A nanobody against a DUF503 domain-containing protein from Eubacteriales

The nanobody covered a patch of this DUF503 domain-containing protein where a helix runs beside a β-strand, together with some neighboring loops. All effects on binding described here, like the structures behind them, are presumably reasonable guesses from structure prediction and were not measured.

Target sequence: MVIAAVEIKLYLPWVHSLKEKRMAVKSVLQKTQHHFHVSAAEVDYQEVQQSAAIAFAVVTCTVGQANQVLQNIMDYVQAHTQAEITNIDRVIY

Starting nanobody: EVQLVESGGGLVQPGGSLRLSCVGSGRTEDINKNGWYRQAPGQEPEFLARIRKDGSIYYADSVKGRFTISRDLAKSTVYLQMDYLKPEDTAVYYCNALSLALFSVAWGQGTQVTVSS

This is the structural model for those sequences.
């Protein structure tokens, strides 16, 4: 059994209010969670107007499968938001 | 691994132009996106432009029409052409590279741009 997670830092240059940031982050988080059926949450920068950190977690049979799912998740995030990914932190258990 | 080195910064008069270069080495075929950012002393980092692997480009409103991002894939180099420079453009300029396959964002060390009369 493999448990894997990724934390992705986002920068949202077009956002001019905390409400606007939360809506944009919630949108990509929910779309990604629905598409992949994975655990997902906003995990940092909740009170920062142009930044967010979002995380996803998966359970797989192998490390190779875990890395493939995490890559597909990140590719989907990049395709479904205009936010810039500025940092990635991966953990495998 | 991907390593990035910026160059082309310097001192320029207002209204002048500079072309920044960001040379990549290592696993550059795994880069999904390159971006340019800047940071002035005492300020938060500012996004300027990015170019994705498929060639799609996005500019921040503050530099749209004055700055142009481009690349030379054979040289593994990304450029930022900066025209009509203003004192407000004075900052350290950084490039980055996103690699999904490497689970990483690489950052260069930065190049200083100073615009003063």
């Amino acid at each position: 059994m493999v448990i894997a997670a990724v934390e992705i830092k986002l920068y949202l240059p077009w956002v001019h209010s905390l409400k606007e940031k939360r809506m944009a982050v919630k949108s990509v988080l929910q779309k990604t969670q629905h598409h992949f059926h994975v655990s997902a949450a906003e995990v940092d920068y909740q009170e920062v107007q142009q930044s967010a950190a979002i995380a996803f977690a998966v359970v797989t049979c192998t490390v190779g499968q875990a890395n493939q799912v995490l890559q597909n998740i990140m590719d989907y995030v990049q395709a479904h938001t205009q936010a810039e990914i500025t940092n990635i932190d991966r953990v495998i258990y | 691994e991907v390593q990035l080195v910026e160059s082309g910064g310097g001192l320029v008069q207002p209204g002048g132009s500079l072309r920044l270069s960001c040379v990549g080495s290592g696993r550059t075929e795994d880069i999904n996106k390159n971006g340019w950012y800047r940071q002035a002393p005492g300020q938060e980092p500012e996004f300027l432009a990015r170019i994705r692997k498929d060639g799609s480009i996005y500019y921040a409103d503050s530099v749209k029409g004055r700055f142009t991002i481009s690349r030379d894939l054979a040289k593994s180099t990304v450029y930022l052409q900066m025209d009509y420079l203003k004192p407000e453009d004075t900052a350290v300029y950084y490039c980055n590279a996103l690699s999904l396959a490497l689970f990483s964002v690489a950052w260069g060390q930065g190049t200083q741009v100073t615009v003063s009369s």

Residues are numbered sequentially along each chain, not by an antibody scheme. The target's helix presented Asn67, Leu70, Gln71, Met74, Asp75 and Gln78, and its strand ran from Glu84 to Arg90, with Tyr11, Pro13, Trp14 and Gln82 nearby. The nanobody's CDR3 lay across helix and strand, its framework residues Tyr37, Phe47 and Trp107 rested on the strand side, and its Lys33 and Arg50 paired with the target's Glu84. Every substitution was made in the template, meaning the best nanobody so far, and judged against it.

The first design had lysine in place of Tyr58 and tyrosine in place of Leu100. In CDR2, Tyr58 had only grazed the target's Trp14, while Leu100 in CDR3 had rested on Met74 and Asp75 of the helix. Predicted affinity was essentially unchanged, and the template stayed. Lys58 formed a salt bridge with the target's Glu84 and a hydrogen bond to the Gln82 backbone, and Tyr100 extended its contacts to Gln71. The binder's Lys33 gained a hydrogen bond to Gln78, but its Val105 left Ile85, so gains and losses may have canceled.

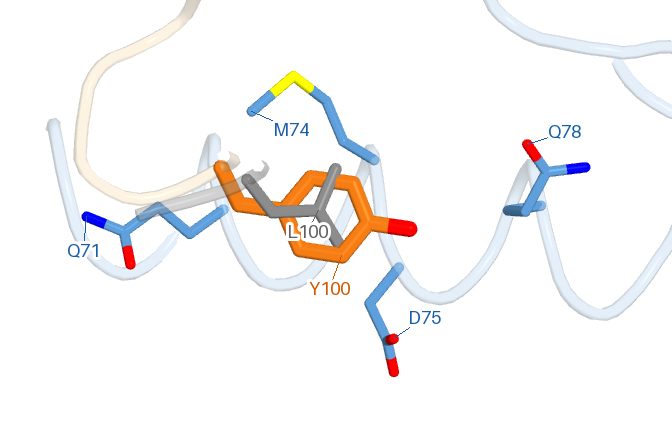
Tyrosine in place of Leu100 beside the target's Gln71, Met74, Asp75 and Gln78, with the old side chain gray, the new one orange and the target's residues blue. Throughout, dashed lines are the polar contacts of just the one model drawn; the discussion ignores those that don't recur across predictions.

Valine in place of Arg52 was paired with histidine in place of Val105. Arg52 had brushed the target's Gln78 and Thr81, and Val105 had sat against Ile85, Thr86, Asn87 and Ile88 on the strand. The predicted effect was strongly negative. No reliable binding arrangement emerged. A bulky, polar ring might fit poorly where valine had been, but the two substitutions could not be separated.

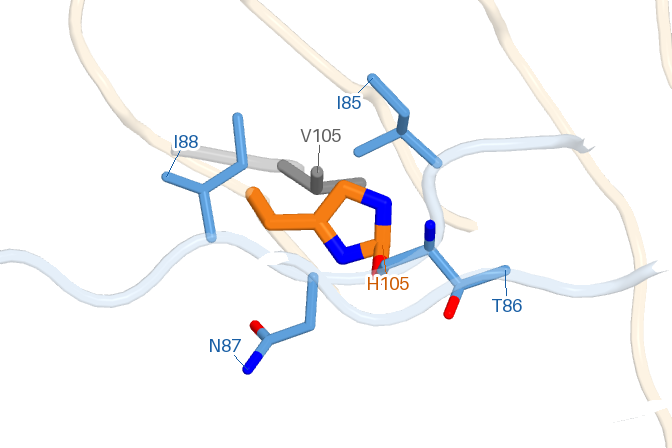
Histidine in place of Val105, with the target's Ile85, Thr86, Asn87 and Ile88.

Another design combined phenylalanine in place of Leu98, which had contacted the target's Ile85 and Ile88, with methionine in place of Leu100, which had lain on Met74 and Asp75. Predicted binding was much weaker. Both new residues kept those partners, and Phe98 also reached Gln78, but the binder's Phe103 lost Ile88. The larger ring may have displaced its CDR3 neighbors, although the methionine could also have contributed.

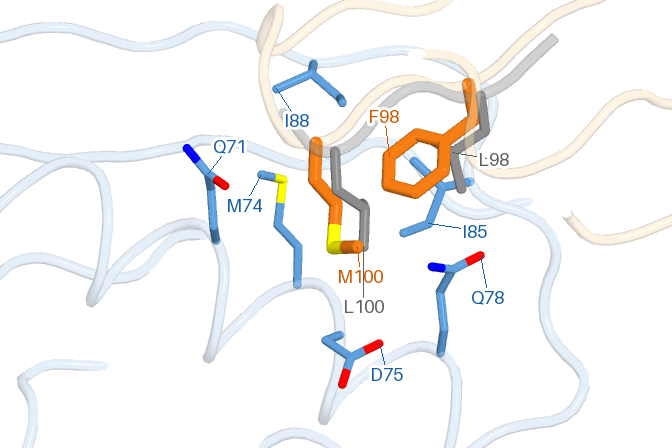
Phenylalanine in place of Leu98 and methionine in place of Leu100, with the target's Gln71, Met74, Asp75, Gln78, Ile85 and Ile88.

Proline in place of Arg50 replaced a CDR2 side chain that had pressed against the target's Glu84 and formed a salt bridge with it. Predicted affinity hardly moved, and the substitution was not kept. Pro50 made only glancing contact with Glu84, and the binder's Leu98 came away from Ile88. The salt bridge seemed dispensable, perhaps because the binder's Lys33 could balance the same charge.

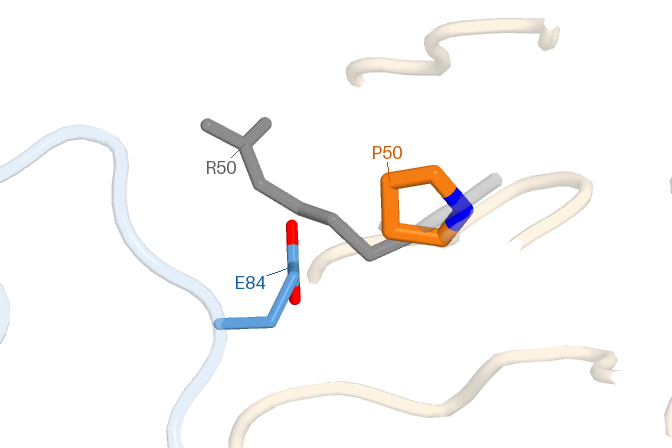
Proline in place of Arg50, with the target's Glu84.

Tyrosine in place of Ala101 came with glutamine in place of Phe103. Ala101 had skimmed the target's Gln71, whereas Phe103 had nestled among Asn67, Leu70, Gln71, Met74, Ile88 and Arg90. Predicted affinity decreased. Tyr101 still only skimmed Gln71. Gln103 hydrogen-bonded to Gln71 and Arg90 but gave up Asn67, Leu70 and Ile88, and the binder's Leu98 also lost Ile88. Polar bonds were probably a poor trade for a ring buried between helix and strand, though neither substitution was tried alone.

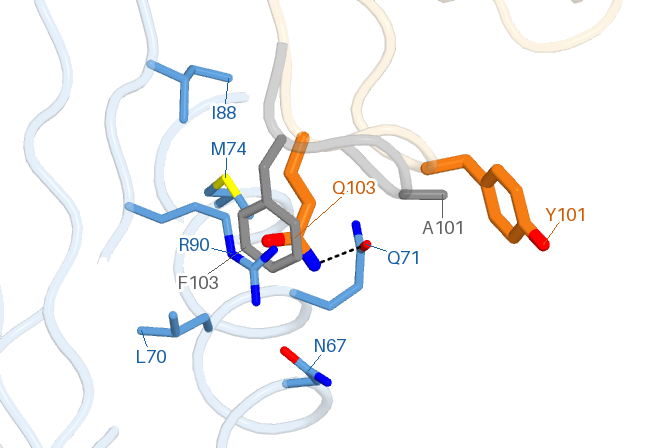
Glutamine in place of Phe103 and tyrosine in place of Ala101, with the target's Asn67, Leu70, Gln71, Met74, Ile88 and Arg90.

Aspartate in place of Val105 put a negative charge where valine had met the target's strand from Ile85 to Ile88. Predicted affinity decreased sharply, and the complex could not be modeled with confidence. A carboxylate there would probably have to shed its water without finding a compensating partner.

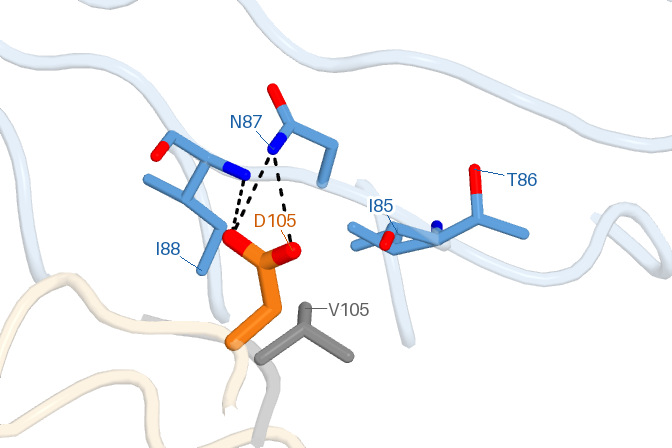
Aspartate in place of Val105, with the target's Ile85, Thr86, Asn87 and Ile88.

Tyrosine in place of Val105 brought an aromatic ring to that same stretch of the target. Here the predicted effect was strongly negative, again without a dependable structure. Since tyrosine is uncharged, size or shape appeared to matter as well.

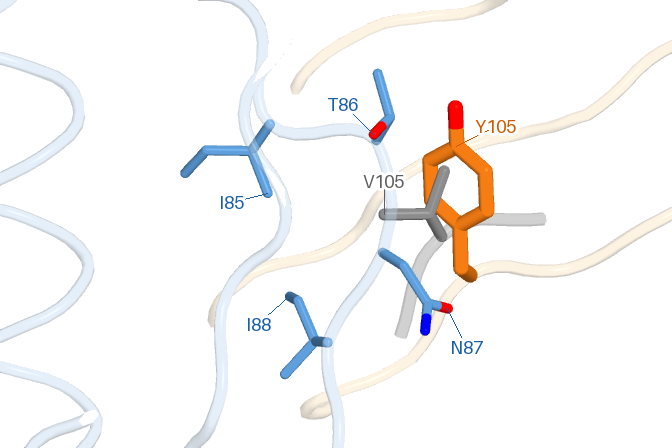
Tyrosine in place of Val105, with the target's Ile85, Thr86, Asn87 and Ile88.

Leucine in place of Val105 lengthened the side chain lying along the target's strand by a single carbon. This gave much weaker predicted binding. Leu105 held on to Thr86 only, and the binder's Tyr37 lost Thr86, while its Lys33 gained a hydrogen bond to the Ile85 backbone. Hydrophobicity was evidently not enough. Valine is compact, branches at its β-carbon and favors an extended backbone, which may let it lie closer to the strand than any of these replacements.

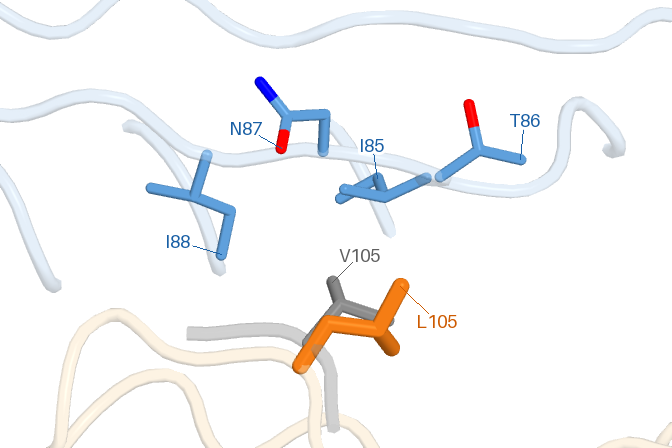
Leucine in place of Val105, with the target's Ile85, Thr86, Asn87 and Ile88.

Serine in place of Asp30 altered a CDR1 position that had no lasting contact with the target. The predicted effect was positive, and this design became the template. Ser30 also stayed clear of the target, and the binder's Leu98 lost Ile88, so the contacts did not explain the gain. An indirect effect on loop shape or overall charge was possible.

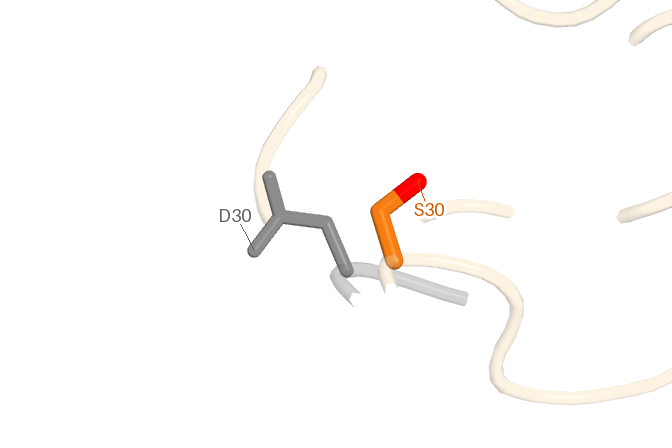
Serine in place of Asp30, with no target residue close enough to be drawn.

With Ser30 carried forward, glycine in place of Glu29 removed the neighboring acidic side chain, which had likewise made no steady contact. Predicted binding stayed about the same, as did the template. Gly29 did not engage the target either, and removing negative charge from CDR1 did not seem to help as a general rule.

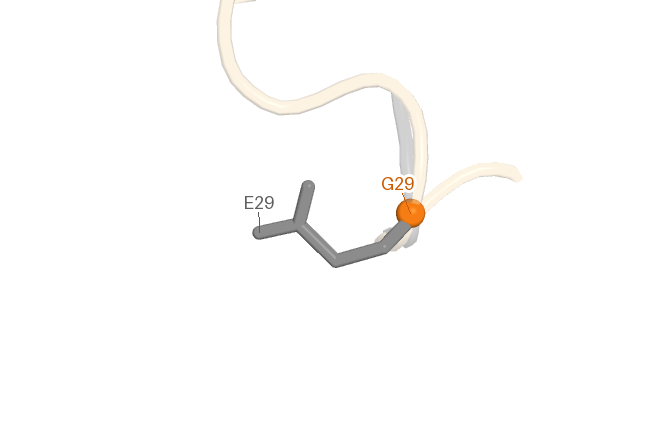
Glycine in place of Glu29, with no target residue close enough to be drawn.

Lysine in place of Tyr58 then appeared on its own, replacing a ring that lightly touched the target's Pro13 and Trp14. The predicted effect was neutral, so Tyr58 remained. The lysine approached the target's Gln82 and Glu84 only loosely, apparently exchanging one marginal contact for another.

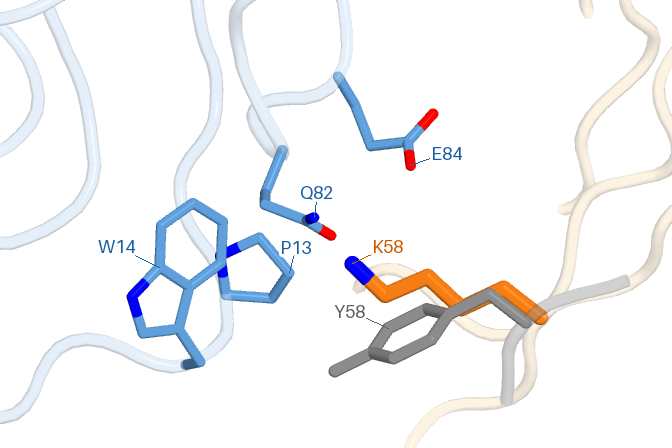
Lysine in place of Tyr58, with the target's Pro13, Trp14, Gln82 and Glu84.

Arginine in place of Tyr58 set a different positive side chain by the same Pro13 and Trp14. There was no appreciable change in predicted affinity, and the template was retained. Arg58 grazed the target's Trp14, Gln82 and Glu84. With the binder's Lys33 and Arg50 already at Glu84, another positive charge may have had little to add.

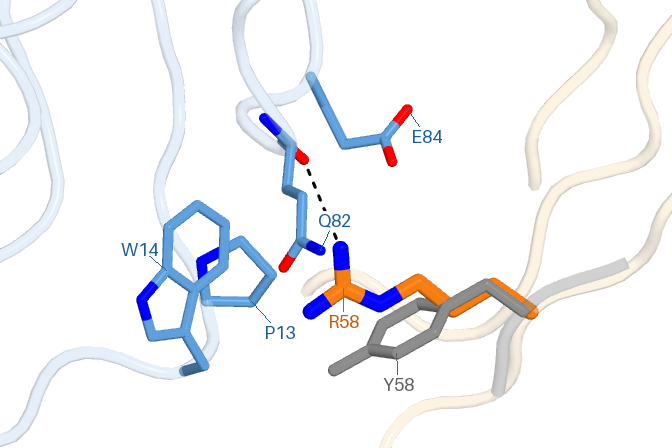
Arginine in place of Tyr58, with the target's Pro13, Trp14, Gln82 and Glu84.

In the next design, tyrosine stood in place of Leu98, which in this template leaned on the target's Ile85. Predicted affinity decreased steeply. Tyr98 kept Ile85, but the rest of CDR3 shifted. Leu100 lost Gln78 and exchanged its backbone hydrogen bond to Gln71 for simple packing, and Phe103 lost Met74. Together with the earlier phenylalanine design, this suggested that an aromatic ring at position 98 disturbed the loop's fit on the target's helix.

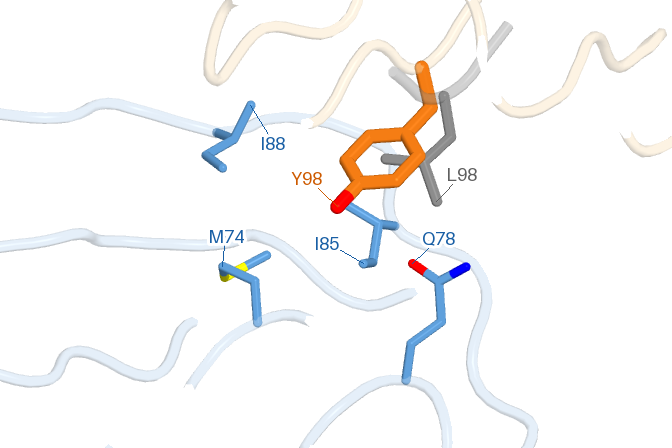
Tyrosine in place of Leu98, with the target's Met74, Gln78, Ile85 and Ile88.

Alanine in place of Lys33 was combined with lysine in place of Tyr58. Lys33 had formed a salt bridge with the target's Glu84, and Tyr58 had brushed Pro13 and Trp14. Predicted binding was stronger, and both substitutions joined Ser30 in the template. Ala33 made no steady contact, while Lys58 took up a salt bridge with Glu84 and hydrogen-bonded to the Gln82 backbone. Lys58 alone had been neutral, so the gain seemed to require the alanine, perhaps because it relieved a crowding of positive charges around Glu84. Whether alanine would have helped by itself was not tested.

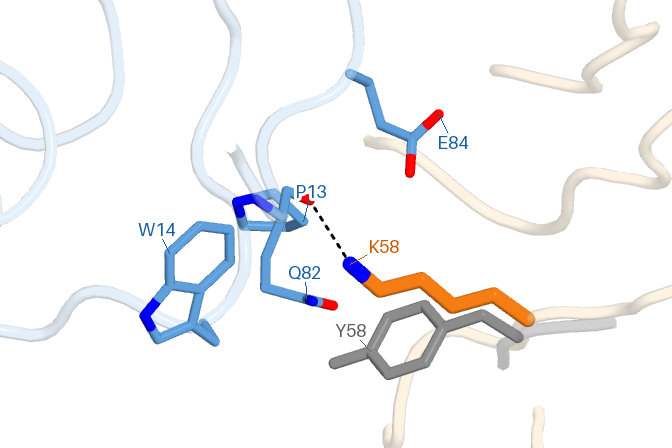
Lysine in place of Tyr58, with the target's Pro13, Trp14, Gln82 and Glu84.

Leucine in place of Val105 was tried in this template too, where the valine still spanned the target's Ile85 to Ile88. The predicted effect was strongly negative. Leu105 again kept only Thr86. The binder's Arg52 gained contacts with Gln78 and its Leu98 regained Ile88, but its Tyr37 left Tyr11, its Phe47 left Pro13, and its Leu100 lost the hydrogen bond to Gln71. Such scattered changes suggested that the longer side chain shifted the whole nanobody.

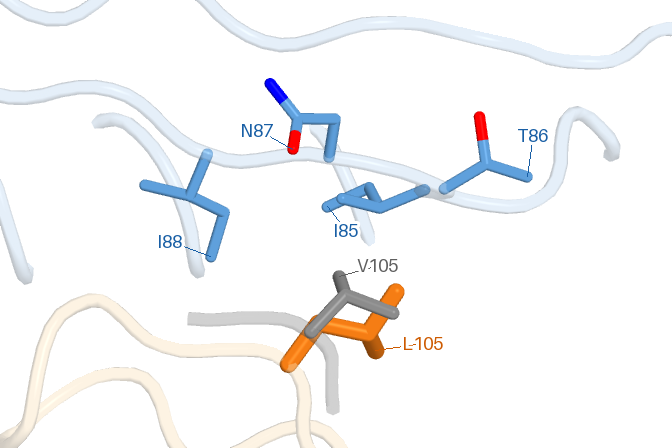
Leucine in place of Val105 in the later template, with the target's Ile85, Thr86, Asn87 and Ile88.

Histidine in place of Asn32 accompanied methionine in place of Leu100. Asn32 had just reached the target's Gln78, and Leu100 had rested on Met74 with its backbone hydrogen-bonded to Gln71. The pair made predicted binding weaker. His32 lay against Gln78 and hydrogen-bonded to it, and Met100 kept the leucine's contacts and added Asp75. The binder's Arg50 no longer packed against Glu84, but the contacts offered no clear explanation, and neither substitution could be singled out.

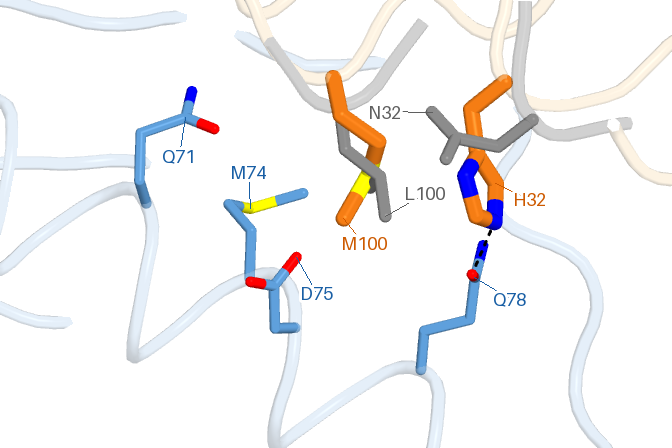
Methionine in place of Leu100 and histidine in place of Asn32, with the target's Gln71, Met74, Asp75 and Gln78.

Glutamate in place of Leu100 was joined by threonine in place of Ser104. The leucine had engaged the target's Gln71 and Met74, while the serine had grazed Ile88. Predicted affinity decreased greatly, and the nanobody's placement became uncertain. A carboxylate beside the target's nonpolar Met74 and acidic Asp75 was a plausible cause, although the threonine could not be ruled out.

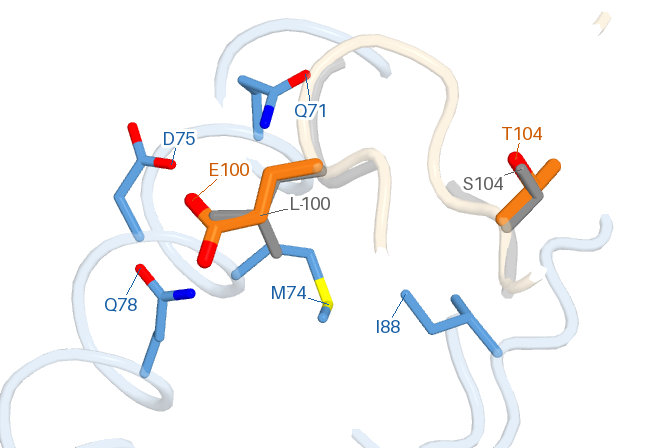
Glutamate in place of Leu100 and threonine in place of Ser104, laid onto the template's pose, with the target's Gln71, Met74, Asp75, Gln78 and Ile88.

Glutamate in place of Leu100 was also paired with aspartate in place of Phe103. Both original residues had touched the target's Gln71 and Met74, and the phenylalanine had also met Leu70, Ile88 and Arg90. Predicted binding was far weaker, with no trustworthy model of the complex. Despite the target's nearby Arg90, acidic side chains probably could not replace the hydrophobic cover on this surface.

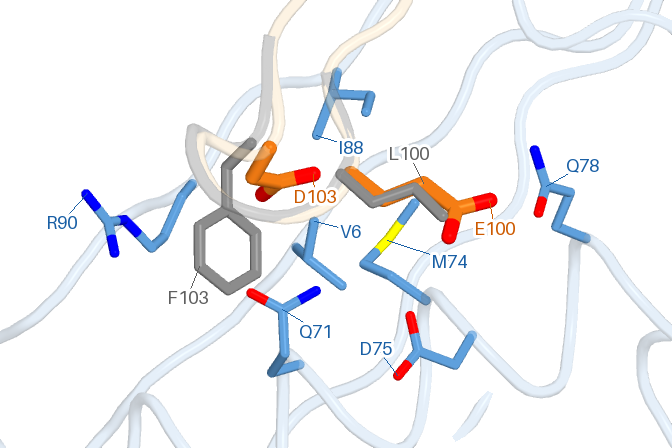
Aspartate in place of Phe103 and glutamate in place of Leu100, laid onto the template's pose, with the target's Val6, Gln71, Met74, Asp75, Gln78, Ile88 and Arg90.

The best design overall had serine in place of Asp30, alanine in place of Lys33 and lysine in place of Tyr58. Its predicted binding was much stronger than that of the starting nanobody, and its interface was modeled with confidence.

Final nanobody: EVQLVESGGGLVQPGGSLRLSCVGSGRTESINANGWYRQAPGQEPEFLARIRKDGSIKYADSVKGRFTISRDLAKSTVYLQMDYLKPEDTAVYYCNALSLALFSVAWGQGTQVTVSS

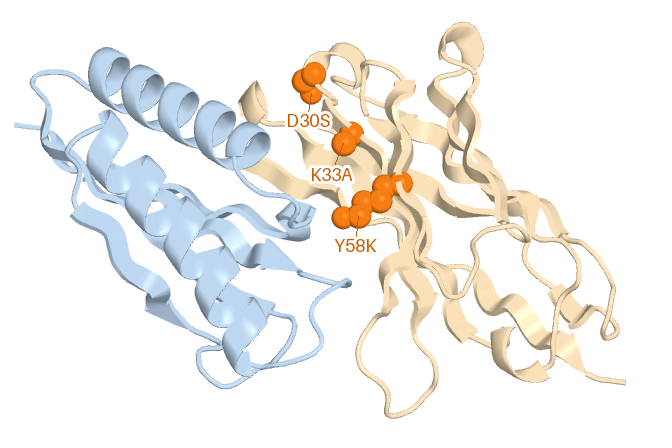
The final complex, with the target pale blue, the nanobody pale orange and the side chains that differ from the start as orange spheres.

For this target, the predictions favored a closely fitting, hydrophobic CDR3. That meant valine at position 105 against the target's strand, leucine at 98 on Ile85 and, on the evidence of paired substitutions, phenylalanine at 103 between helix and strand and an uncharged residue such as leucine at 100 over Met74. The framework's Tyr37, Phe47 and Trp107, which were never varied, supplied aromatic contacts around the target's Tyr11, Pro13 and Thr86. Near the target's Glu84, the favored arrangement was lysine at 58 with alanine at 33, alongside Arg50, and serine was preferred to aspartate at 30, away from the interface. The predictions argued against larger or charged residues at 105, aromatic rings at 98 and, less certainly, acidic residues at 100 or polar ones at 103.